# Editing a minibinder against an Fe-S metabolism associated domain-containing protein

Target sequence: MTDMPPKLAEIVDEFASAPRDVVLEMLLEFADAVPPLPAELAGHEGMEQVPECQTQFFLQATVQADGSVVTHFDCPPEAPTTRAFAGILAEGLAGATADEVLAVPDDLYARMGLAQAISPLRIRGGTAILARLKRQVAASSAEG

Starting binder: SRELRELARRLRALLERHEGRPVEEALAAFPEVADMSPRLRRLFRVMVRTRSPEMVEVFAEAALAAQ

Predicted structure:
């Protein structure tokens, strides 16, 4: 039995225990922390668009030779909630194994208590990001 | 615990001293945060920007647990 990545579980606990009046500031911190794309991905080659986000959101997740997952996201700065979802996954999944990533519950953002701070439409976008990322990890794992 | 109460008191005094001033001043006034994890540095910034009394306790507990 595999649990979700420990870094992500820690983030979930932090949001679940956070005062409601600071949740949006926490999201902004994650939005600001999204790593830039490496130069070789600037054209989005090999990246998947996530139309559920209703913005130009791209993601790529691959499993490396050592079994760890690497993620890349590109998201417009004018969509801070969507950027925050990418930032949470970028930090939370760092160094995780494919099995740990696949163990992340589909209702991650509901467990973080975000439904009280952001709209159902935004939650659906975040859910789609996670679902598409898990599919890419599963596909990458099977190729190796 | 006594360490938690002392740290929380120090943090509350820091927030009062730096009210209305750039967050960078609070960071400089609490140099221990520079050696903390990225997560703890983020929590510190949230505490300073929101001035949330509850975030003082959240940060202090997390910082002591990391020692």
């Amino acid at each position: 039995m595999t649990d979700m990545p420990p870094k992500l579980a820690e983030i979930v606990d932090e949001f679940a225990s956070a005062p409601r009046d600071v949740v949006l500031e926490m999201l902004l911190e994650f939005a600001d922390a999204v790593p830039p794309l490496p130069a070789e991905l600037a054209g989005h080659e090999g990246m998947e668009q996530v139309p559920e986000c209703q913005t130009q959101f791209f993601l790529q997740a691959t499993v490396q030779a050592d079994g760890s997952v690497v993620t890349h996201f590109d998201c417009p700065p004018e969509a801070p909630t969507t950027r925050a979802f990418a930032g949470i996954l970028a930090e939370g999944l760092a160094g995780a194994t494919a099995d740990e990533v696949l163990a992340v519950p589909d209702d991650l953002y509901a467990r973080m208590g975000l439904a009280q701070a952001i709209s159902p439409l935004r939650i659906r976008g975040g859910t789609a990001i996670l679902a598409r990322l898990k599919r890419q990890v599963a596909a990458s794992s099977a190729e190796g | 615990s006594r360490e938690l109460r002392e740290l929380a008191r120090r943090l509350r005094a820091l927030l009062e001293r730096h009210e209305g001033r750039p967050v960078e001043e609070a960071l400089a006034a609490f140099p221990e945060v520079a050696d903390m994890s990225p997560r703890l540095r983020r929590l510190f910034r949230v505490m300073v920007r929101t001035r949330s009394p509850e975030m003082v306790e959240v940060f202090a507990e997390a910082a002591l647990a990391a020692q």

Every structure and binding effect described here is computed, not measured.

## What do Glu3 to Arg, Met36 to Glu and Val46 to Arg do?

Predicted binding is greatly reduced, so the starting binder remains the reference, the best design so far. Of these binder residues, only Val46 in helix 4 has steady contacts, resting against target Val22, Glu25 and Met26. The edited binder cannot be placed reliably. A long, charged arginine may suit that partly hydrophobic patch poorly, though the other edits could contribute.

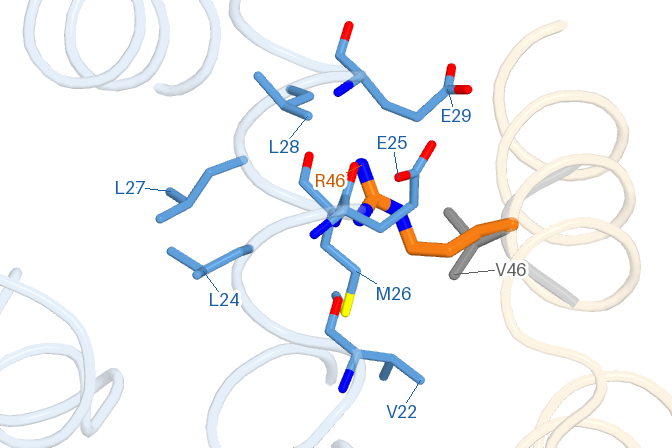
Val46 to Arg on the reference pose, with the old side chain gray, the new one orange, and target residues, including Val22, Glu25 and Met26, blue. These views use one predicted model apiece and draw its polar contacts as dashes; some don't hold up in repeat predictions, and the text doesn't count them.

## How do Arg39 to Glu, Val46 to Ser and Thr50 to Asn fare?

The calculation strongly disfavors them and finds no convincing complex. Binder Arg39 forms salt bridges with target Glu10 and Glu14, which a glutamate would probably repel. Binder Val46 and Thr50 both lie against target Val22 and Glu25, and their replacements offer less nonpolar surface.

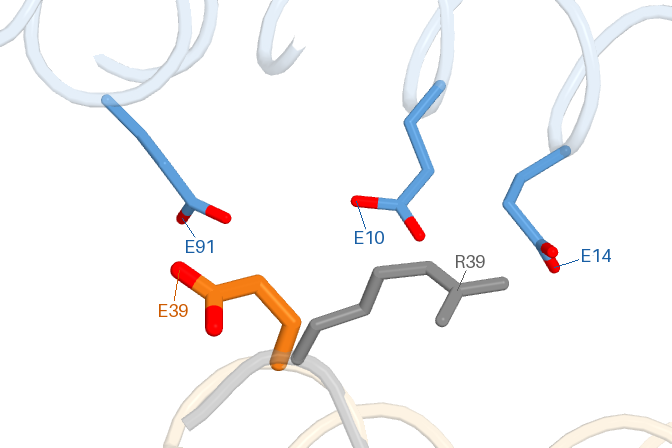
Arg39 to Glu on the reference pose, near target Glu10, Glu14 and Glu91.

## What comes of Pro31 to Ile, Val46 to Arg and Ser52 to Arg?

This design is predicted to weaken binding greatly, and its position on the target is uncertain. Binder Pro31 has no steady contact, while Ser52, in a loop, just grazes target Pro19, Asp21 and Val22. Since binder Val46 also meets target Val22, two new arginines may crowd that area.

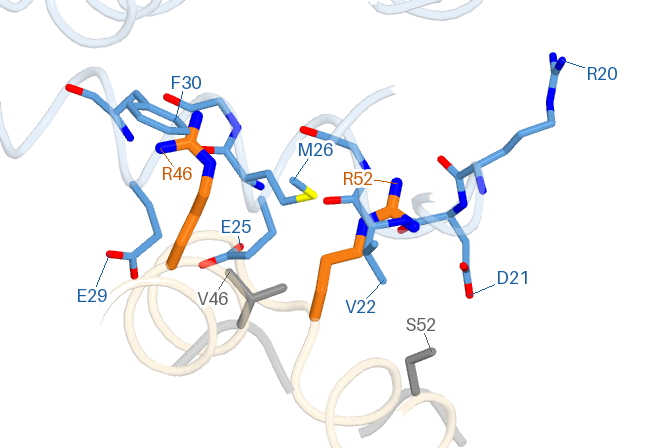
Val46 to Arg and Ser52 to Arg on the reference pose, with target Asp21, Val22, Glu25 and Met26.

## What about Arg42 to His, Arg49 to Lys and Ser52 to Met?

Together they are predicted to be very damaging, leaving no dependable binding mode. Binder Arg42 lies along target Glu29 and Phe30 and pairs with Glu91, while binder Arg49 pairs with target Glu29. Histidine is shorter and mostly neutral, and lysine lacks arginine's broad hydrogen-bonding group, so both salt bridges may suffer. Methionine also adds bulk to the binder's loop.

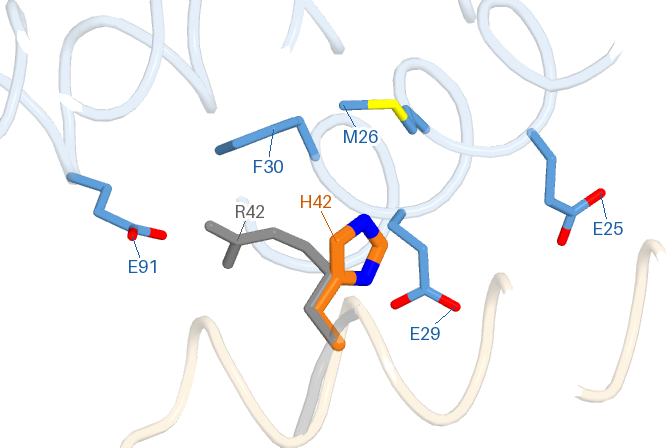
Arg42 to His on the reference pose, beside target Glu29, Phe30 and Glu91.

## Do Glu16 to Asp and Asp35 to Arg change anything?

Predicted binding is improved, and both edits enter the reference. Neither binder position, in helices 1 and 3, touches the target steadily before or after, so direct contacts do not explain the gain. Exchanging an acid for arginine makes the binder more positive, which may suit this glutamate-rich site.

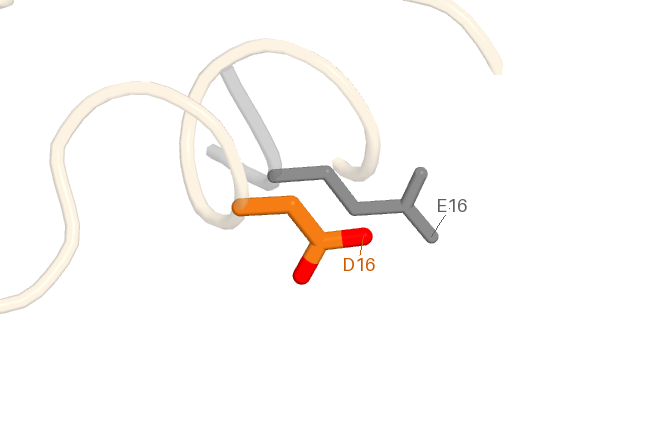
Glu16 to Asp, with no target residue near enough to be drawn.

## How do Arg42 to Trp, Arg45 to Lys and Arg49 to Lys compare?

They are heavily disfavored by the calculation, which cannot settle on a placement. In the current reference, binder Arg42 forms salt bridges with target Glu14 and Glu91, binder Arg45 with target Glu29, and binder Arg49 with target Glu25 and Glu29. Tryptophan brings bulk without charge, and the lysines may not reproduce the geometry of this network.

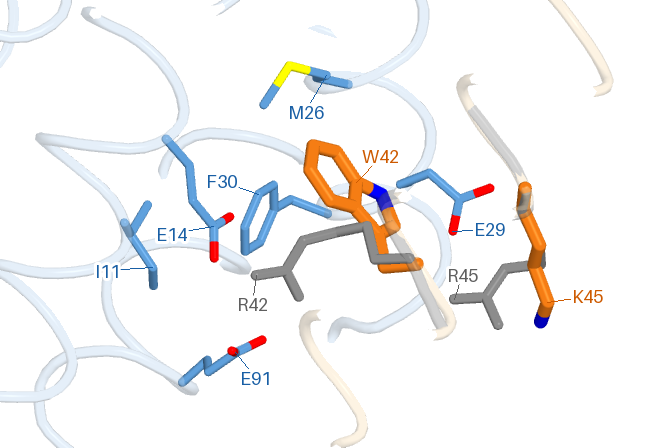
Arg42 to Trp and Arg45 to Lys on the reference pose, with target Glu14, Glu29, Phe30 and Glu91.

## What follows from Ala29 to Gly, Leu43 to Gln and Gln67 to Arg?

Predicted binding is sharply reduced, with no trustworthy model of the complex. None of these binder residues has a steady contact in the reference, although Leu43 touches target Glu14 in the starting design. The contacts leave this result unexplained.

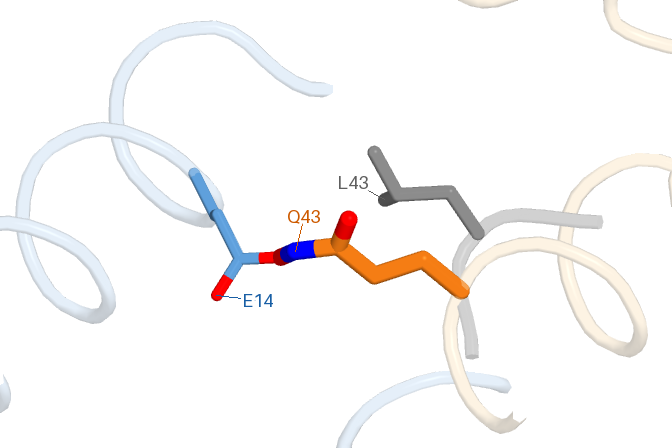
Leu43 to Gln beside target Glu14.

## What is the effect of Met55 to Ala and Ala62 to Glu?

This pair in helix 5 is predicted to be highly damaging, and no clear pose emerges. Binder Met55 covers target Pro19 and Val22, a hydrophobic patch that alanine is probably too short to reach. Binder Ala62 makes no steady contact, but adding negative charge could also matter against an acidic surface.

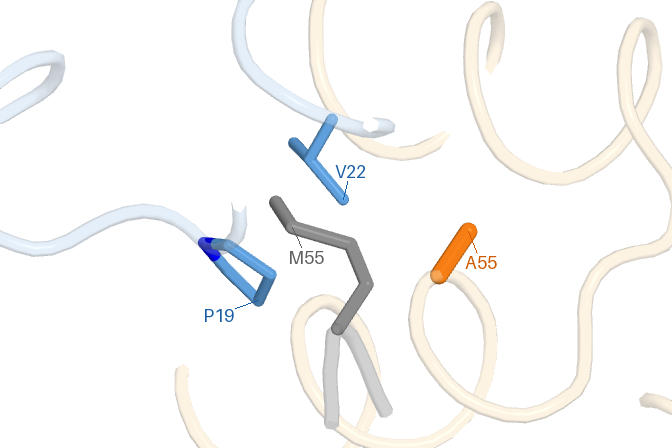
Met55 to Ala with target Pro19 and Val22.

## Where do Val46 to Arg and Ala63 to Val lead?

They are predicted to weaken binding severely, leaving the binder's placement unresolved. Binder Ala63 has no steady target partner, so suspicion falls on losing the compact fit of Val46 against target Val22, Glu25 and Met26. Still, valine is a poorer helix former than alanine and could disturb helix 5.

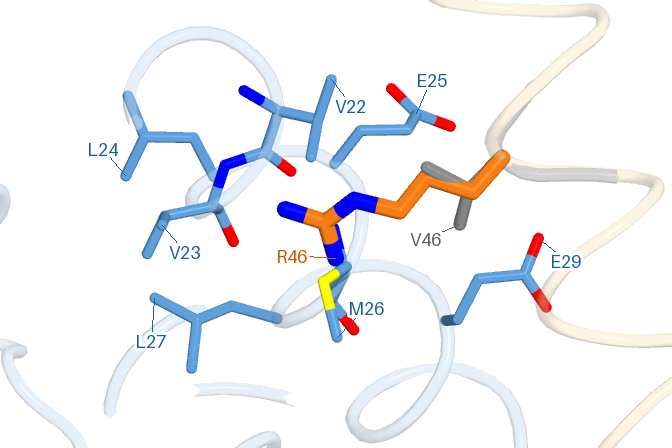
Val46 to Arg on the reference pose, among target Val22, Glu25, Met26 and Glu29.

## How do Leu4 to Val, Ala8 to Arg and Leu43 to Gln turn out?

The calculation strongly disfavors this design and yields no reliable complex. None of the three binder positions holds a steady contact in the reference. An effect on the binder's own fold is possible, but the contacts offer no explanation.

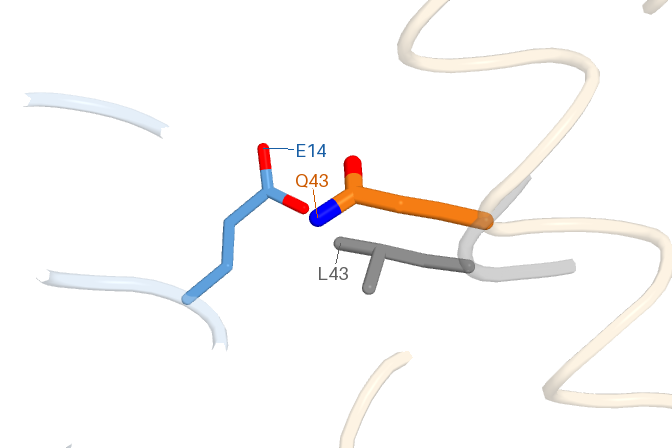
Leu43 to Gln near target Glu14.

## What happens with Arg39 to Met and Val46 to Arg?

Predicted binding is reduced, and the binder shifts. Its Met39 touches target Glu14 and Val22 but loses the salt bridges to Glu10 and Glu14. Binder Arg46 leaves target Val22 and Met26, meets Leu28, and forms salt bridges with Glu25, Glu29 and Asp32.

Elsewhere, binder Arg42 and Leu43 gain contact with target Met26, while binder Arg42 and Arg45 lose target Glu29. Arginine at position 46 can thus find acidic partners, but apparently at the expense of a better arrangement.

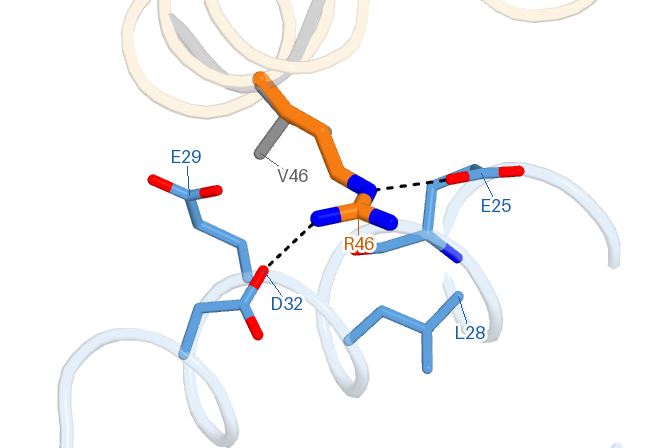
Val46 to Arg with the old binder laid onto the new pose, near target Glu25, Leu28, Glu29 and Asp32.

## What do Arg39 to Glu and Arg49 to Val bring?

The edits are predicted to be very damaging, and the binder finds no definite seat. Its Glu39 would face target Glu10 and Glu14 with a like charge, and its Val49 cannot keep the salt bridges to target Glu25 and Glu29. Helix 4 probably loses attraction at both ends.

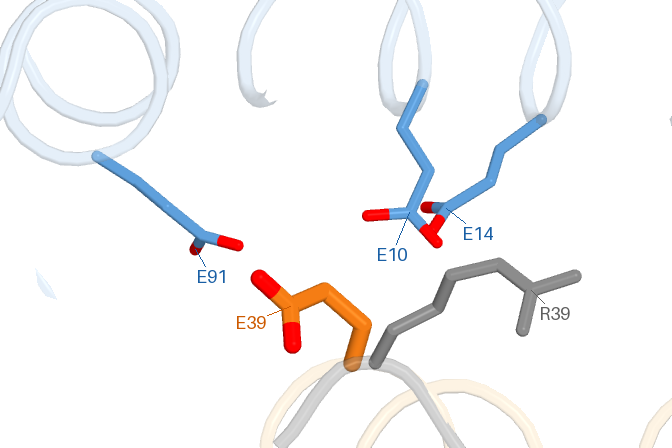
Arg39 to Glu on the reference pose, with target Glu10, Glu14 and Glu91.

## How about Arg39 to Lys, Arg42 to Met and Val46 to Phe?

Predicted binding is greatly reduced, with no credible pose. Lysine keeps the charge at binder position 39, but Met42 cannot form salt bridges with target Glu14 and Glu91. Phenylalanine is hydrophobic like valine, yet may be too large for the space beside target Val22 and Met26.

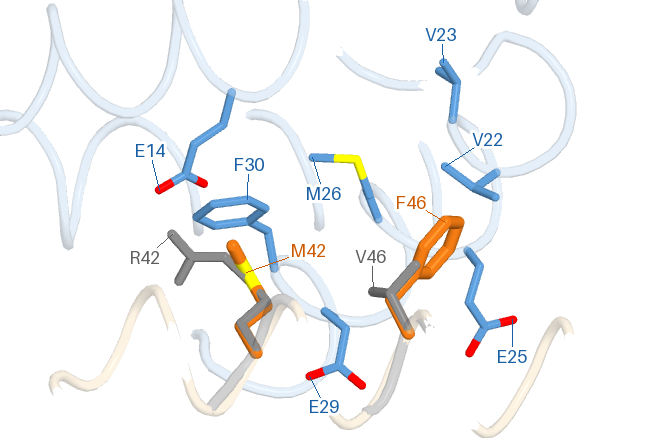
Arg42 to Met and Val46 to Phe on the reference pose, with target Glu14, Val22, Met26 and Phe30.

## What results from Arg39 to His, Arg42 to Phe and Thr50 to Val?

This combination is strongly disfavored by the calculation, and how it would dock is unclear. It removes the binder charges that pair with target Glu10, Glu14 and Glu91, a loss that an aromatic ring near target Phe30 seems unlikely to repay. Valine keeps the shape of binder Thr50 but drops its hydroxyl beside target Glu25.

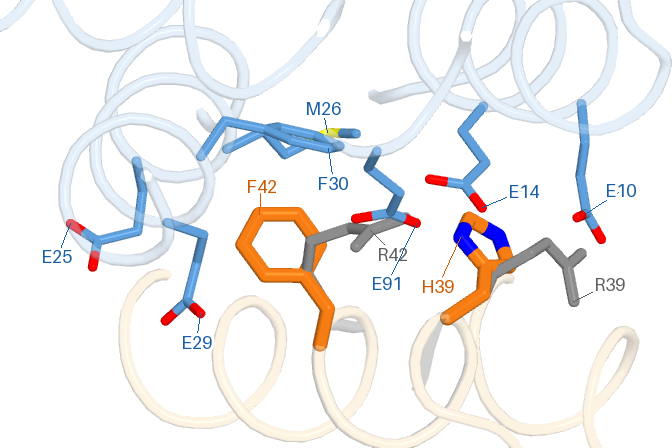
Arg42 to Phe and Arg39 to His on the reference pose, with target Glu10, Glu14, Phe30 and Glu91.

## Do Arg39 to Gln, Arg49 to His and Ser52 to Lys suit the target?

They are predicted to weaken binding greatly, and no well-defined complex results. Glutamine and histidine can hydrogen bond, but are poor substitutes for arginines paired with target Glu10, Glu14, Glu25 and Glu29. A new lysine near target Asp21 apparently does not compensate.

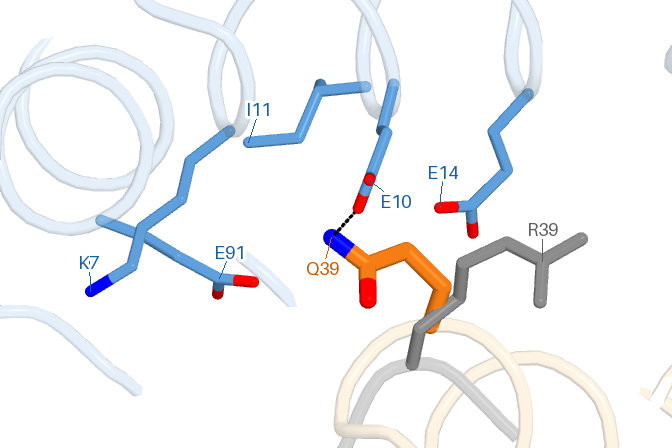
Arg39 to Gln with target Lys7, Glu10, Ile11, Glu14 and Glu91.

## How do Val46 to Ile, Arg49 to Val and Met55 to Trp perform?

Predicted binding is sharply reduced, and the pose is in doubt. Binder positions 46 and 55 stay hydrophobic but grow, possibly crowding target Val22, which both touch. Binder Arg49 and its salt bridges to target Glu25 and Glu29 go too, so size alone cannot be blamed.

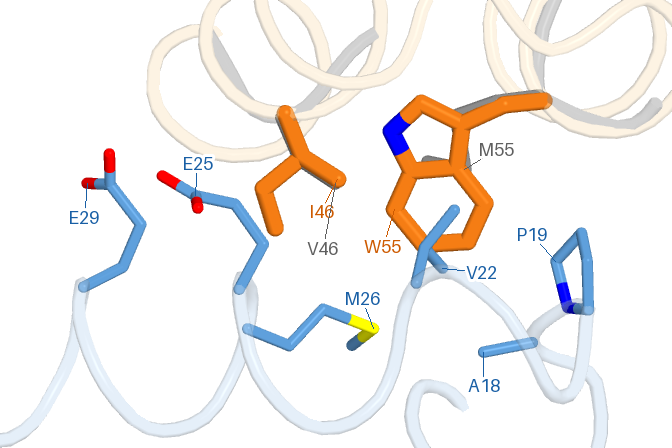
Met55 to Trp and Val46 to Ile on the reference pose, near target Pro19, Val22, Glu25 and Met26.

## What comes of Ala8 to Arg, Ala29 to Gly and Leu43 to Gln?

This set is predicted to be advantageous and joins the reference. Binder positions 8 and 29 still make no steady contact, and Gln43 only brushes target Glu14. Elsewhere, binder Ser52 gains a hydrogen bond to target Asp21, and binder Val58 meets target Pro19. Binder Arg39 moves a salt bridge from target Glu14 to Asp13, while binder Arg49 loses its bridge to target Glu25.

A subtle resettling may explain the gain. Each edit also appears in an earlier, strongly disfavored design, so its effect seems to depend on its companions.

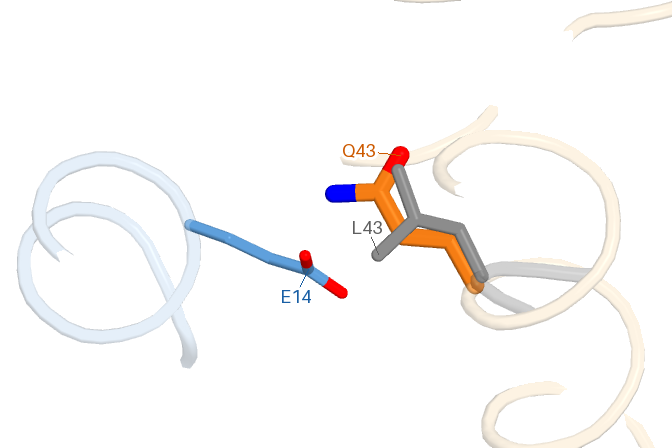
Leu43 to Gln alongside target Glu14.

## What do Arg42 to His, Arg45 to Asn and Met55 to Trp do?

They are predicted to be highly damaging, and the binder adopts a different pose. Its His42 and Asn45 have no steady contacts, where the arginines pair with target Glu14, Glu91 and Glu29. Binder Trp55 leaves target Pro19 and Val22 for Leu28, Glu78 and Pro80, and hydrogen bonds to the backbone of target Pro77. These contacts apparently cannot replace the lost network.

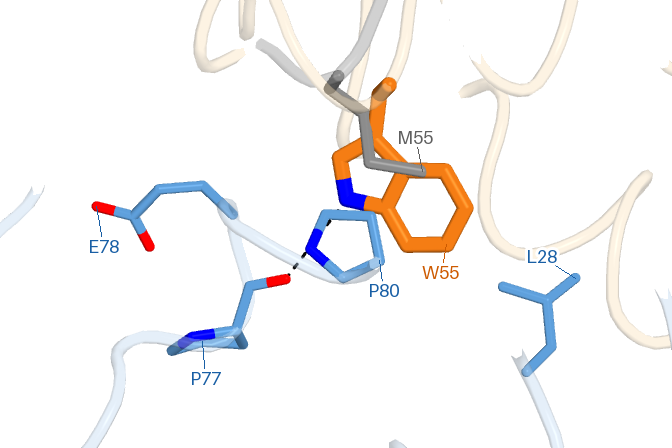
Met55 to Trp with the old binder laid onto the new pose, near target Leu28, Pro77, Glu78 and Pro80.

## What does this target want from a binder?

The best design carries Ala8 to Arg, Glu16 to Asp, Ala29 to Gly, Asp35 to Arg and Leu43 to Gln. Its predicted binding is greatly improved over the start, and its interface is modelled with confidence.

Final binder: SRELRELRRRLRALLDRHEGRPVEEALAGFPEVARMSPRLRRQFRVMVRTRSPEMVEVFAEAALAAQ

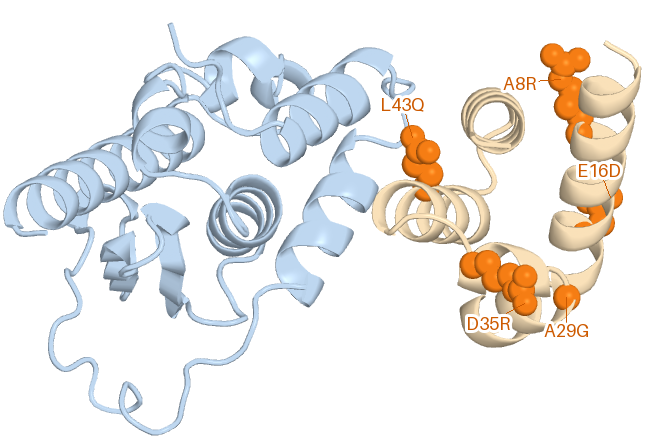
The final complex, with the target pale blue, the binder pale orange, and side chains that differ from the start as orange spheres.

The predictions favor a row of arginines along binder helix 4: Arg39 for target Glu10 and Asp13, Arg42 for target Glu14 and Glu91, and Arg45 and Arg49 for target Glu29. Beside them, they favor compact binder residues, Val46 and Thr50, against target Val22 and Glu25, with flexible, hydrophobic Met55 over target Pro19 and Val22. At the edge, binder Val58 adds nonpolar contact with target Pro19, and the small binder Ser52 hydrogen bonds to target Asp21.

The calculation disfavors designs that replace those arginines, put an acid opposite the target's glutamates, or change the size of binder residues 46, 52 or 55. Because every design combines edits, these are patterns rather than rules for single positions. The predicted gains come from keeping the central contacts and editing around them, in combinations that add positive charge, although added charge alone does not ensure a gain.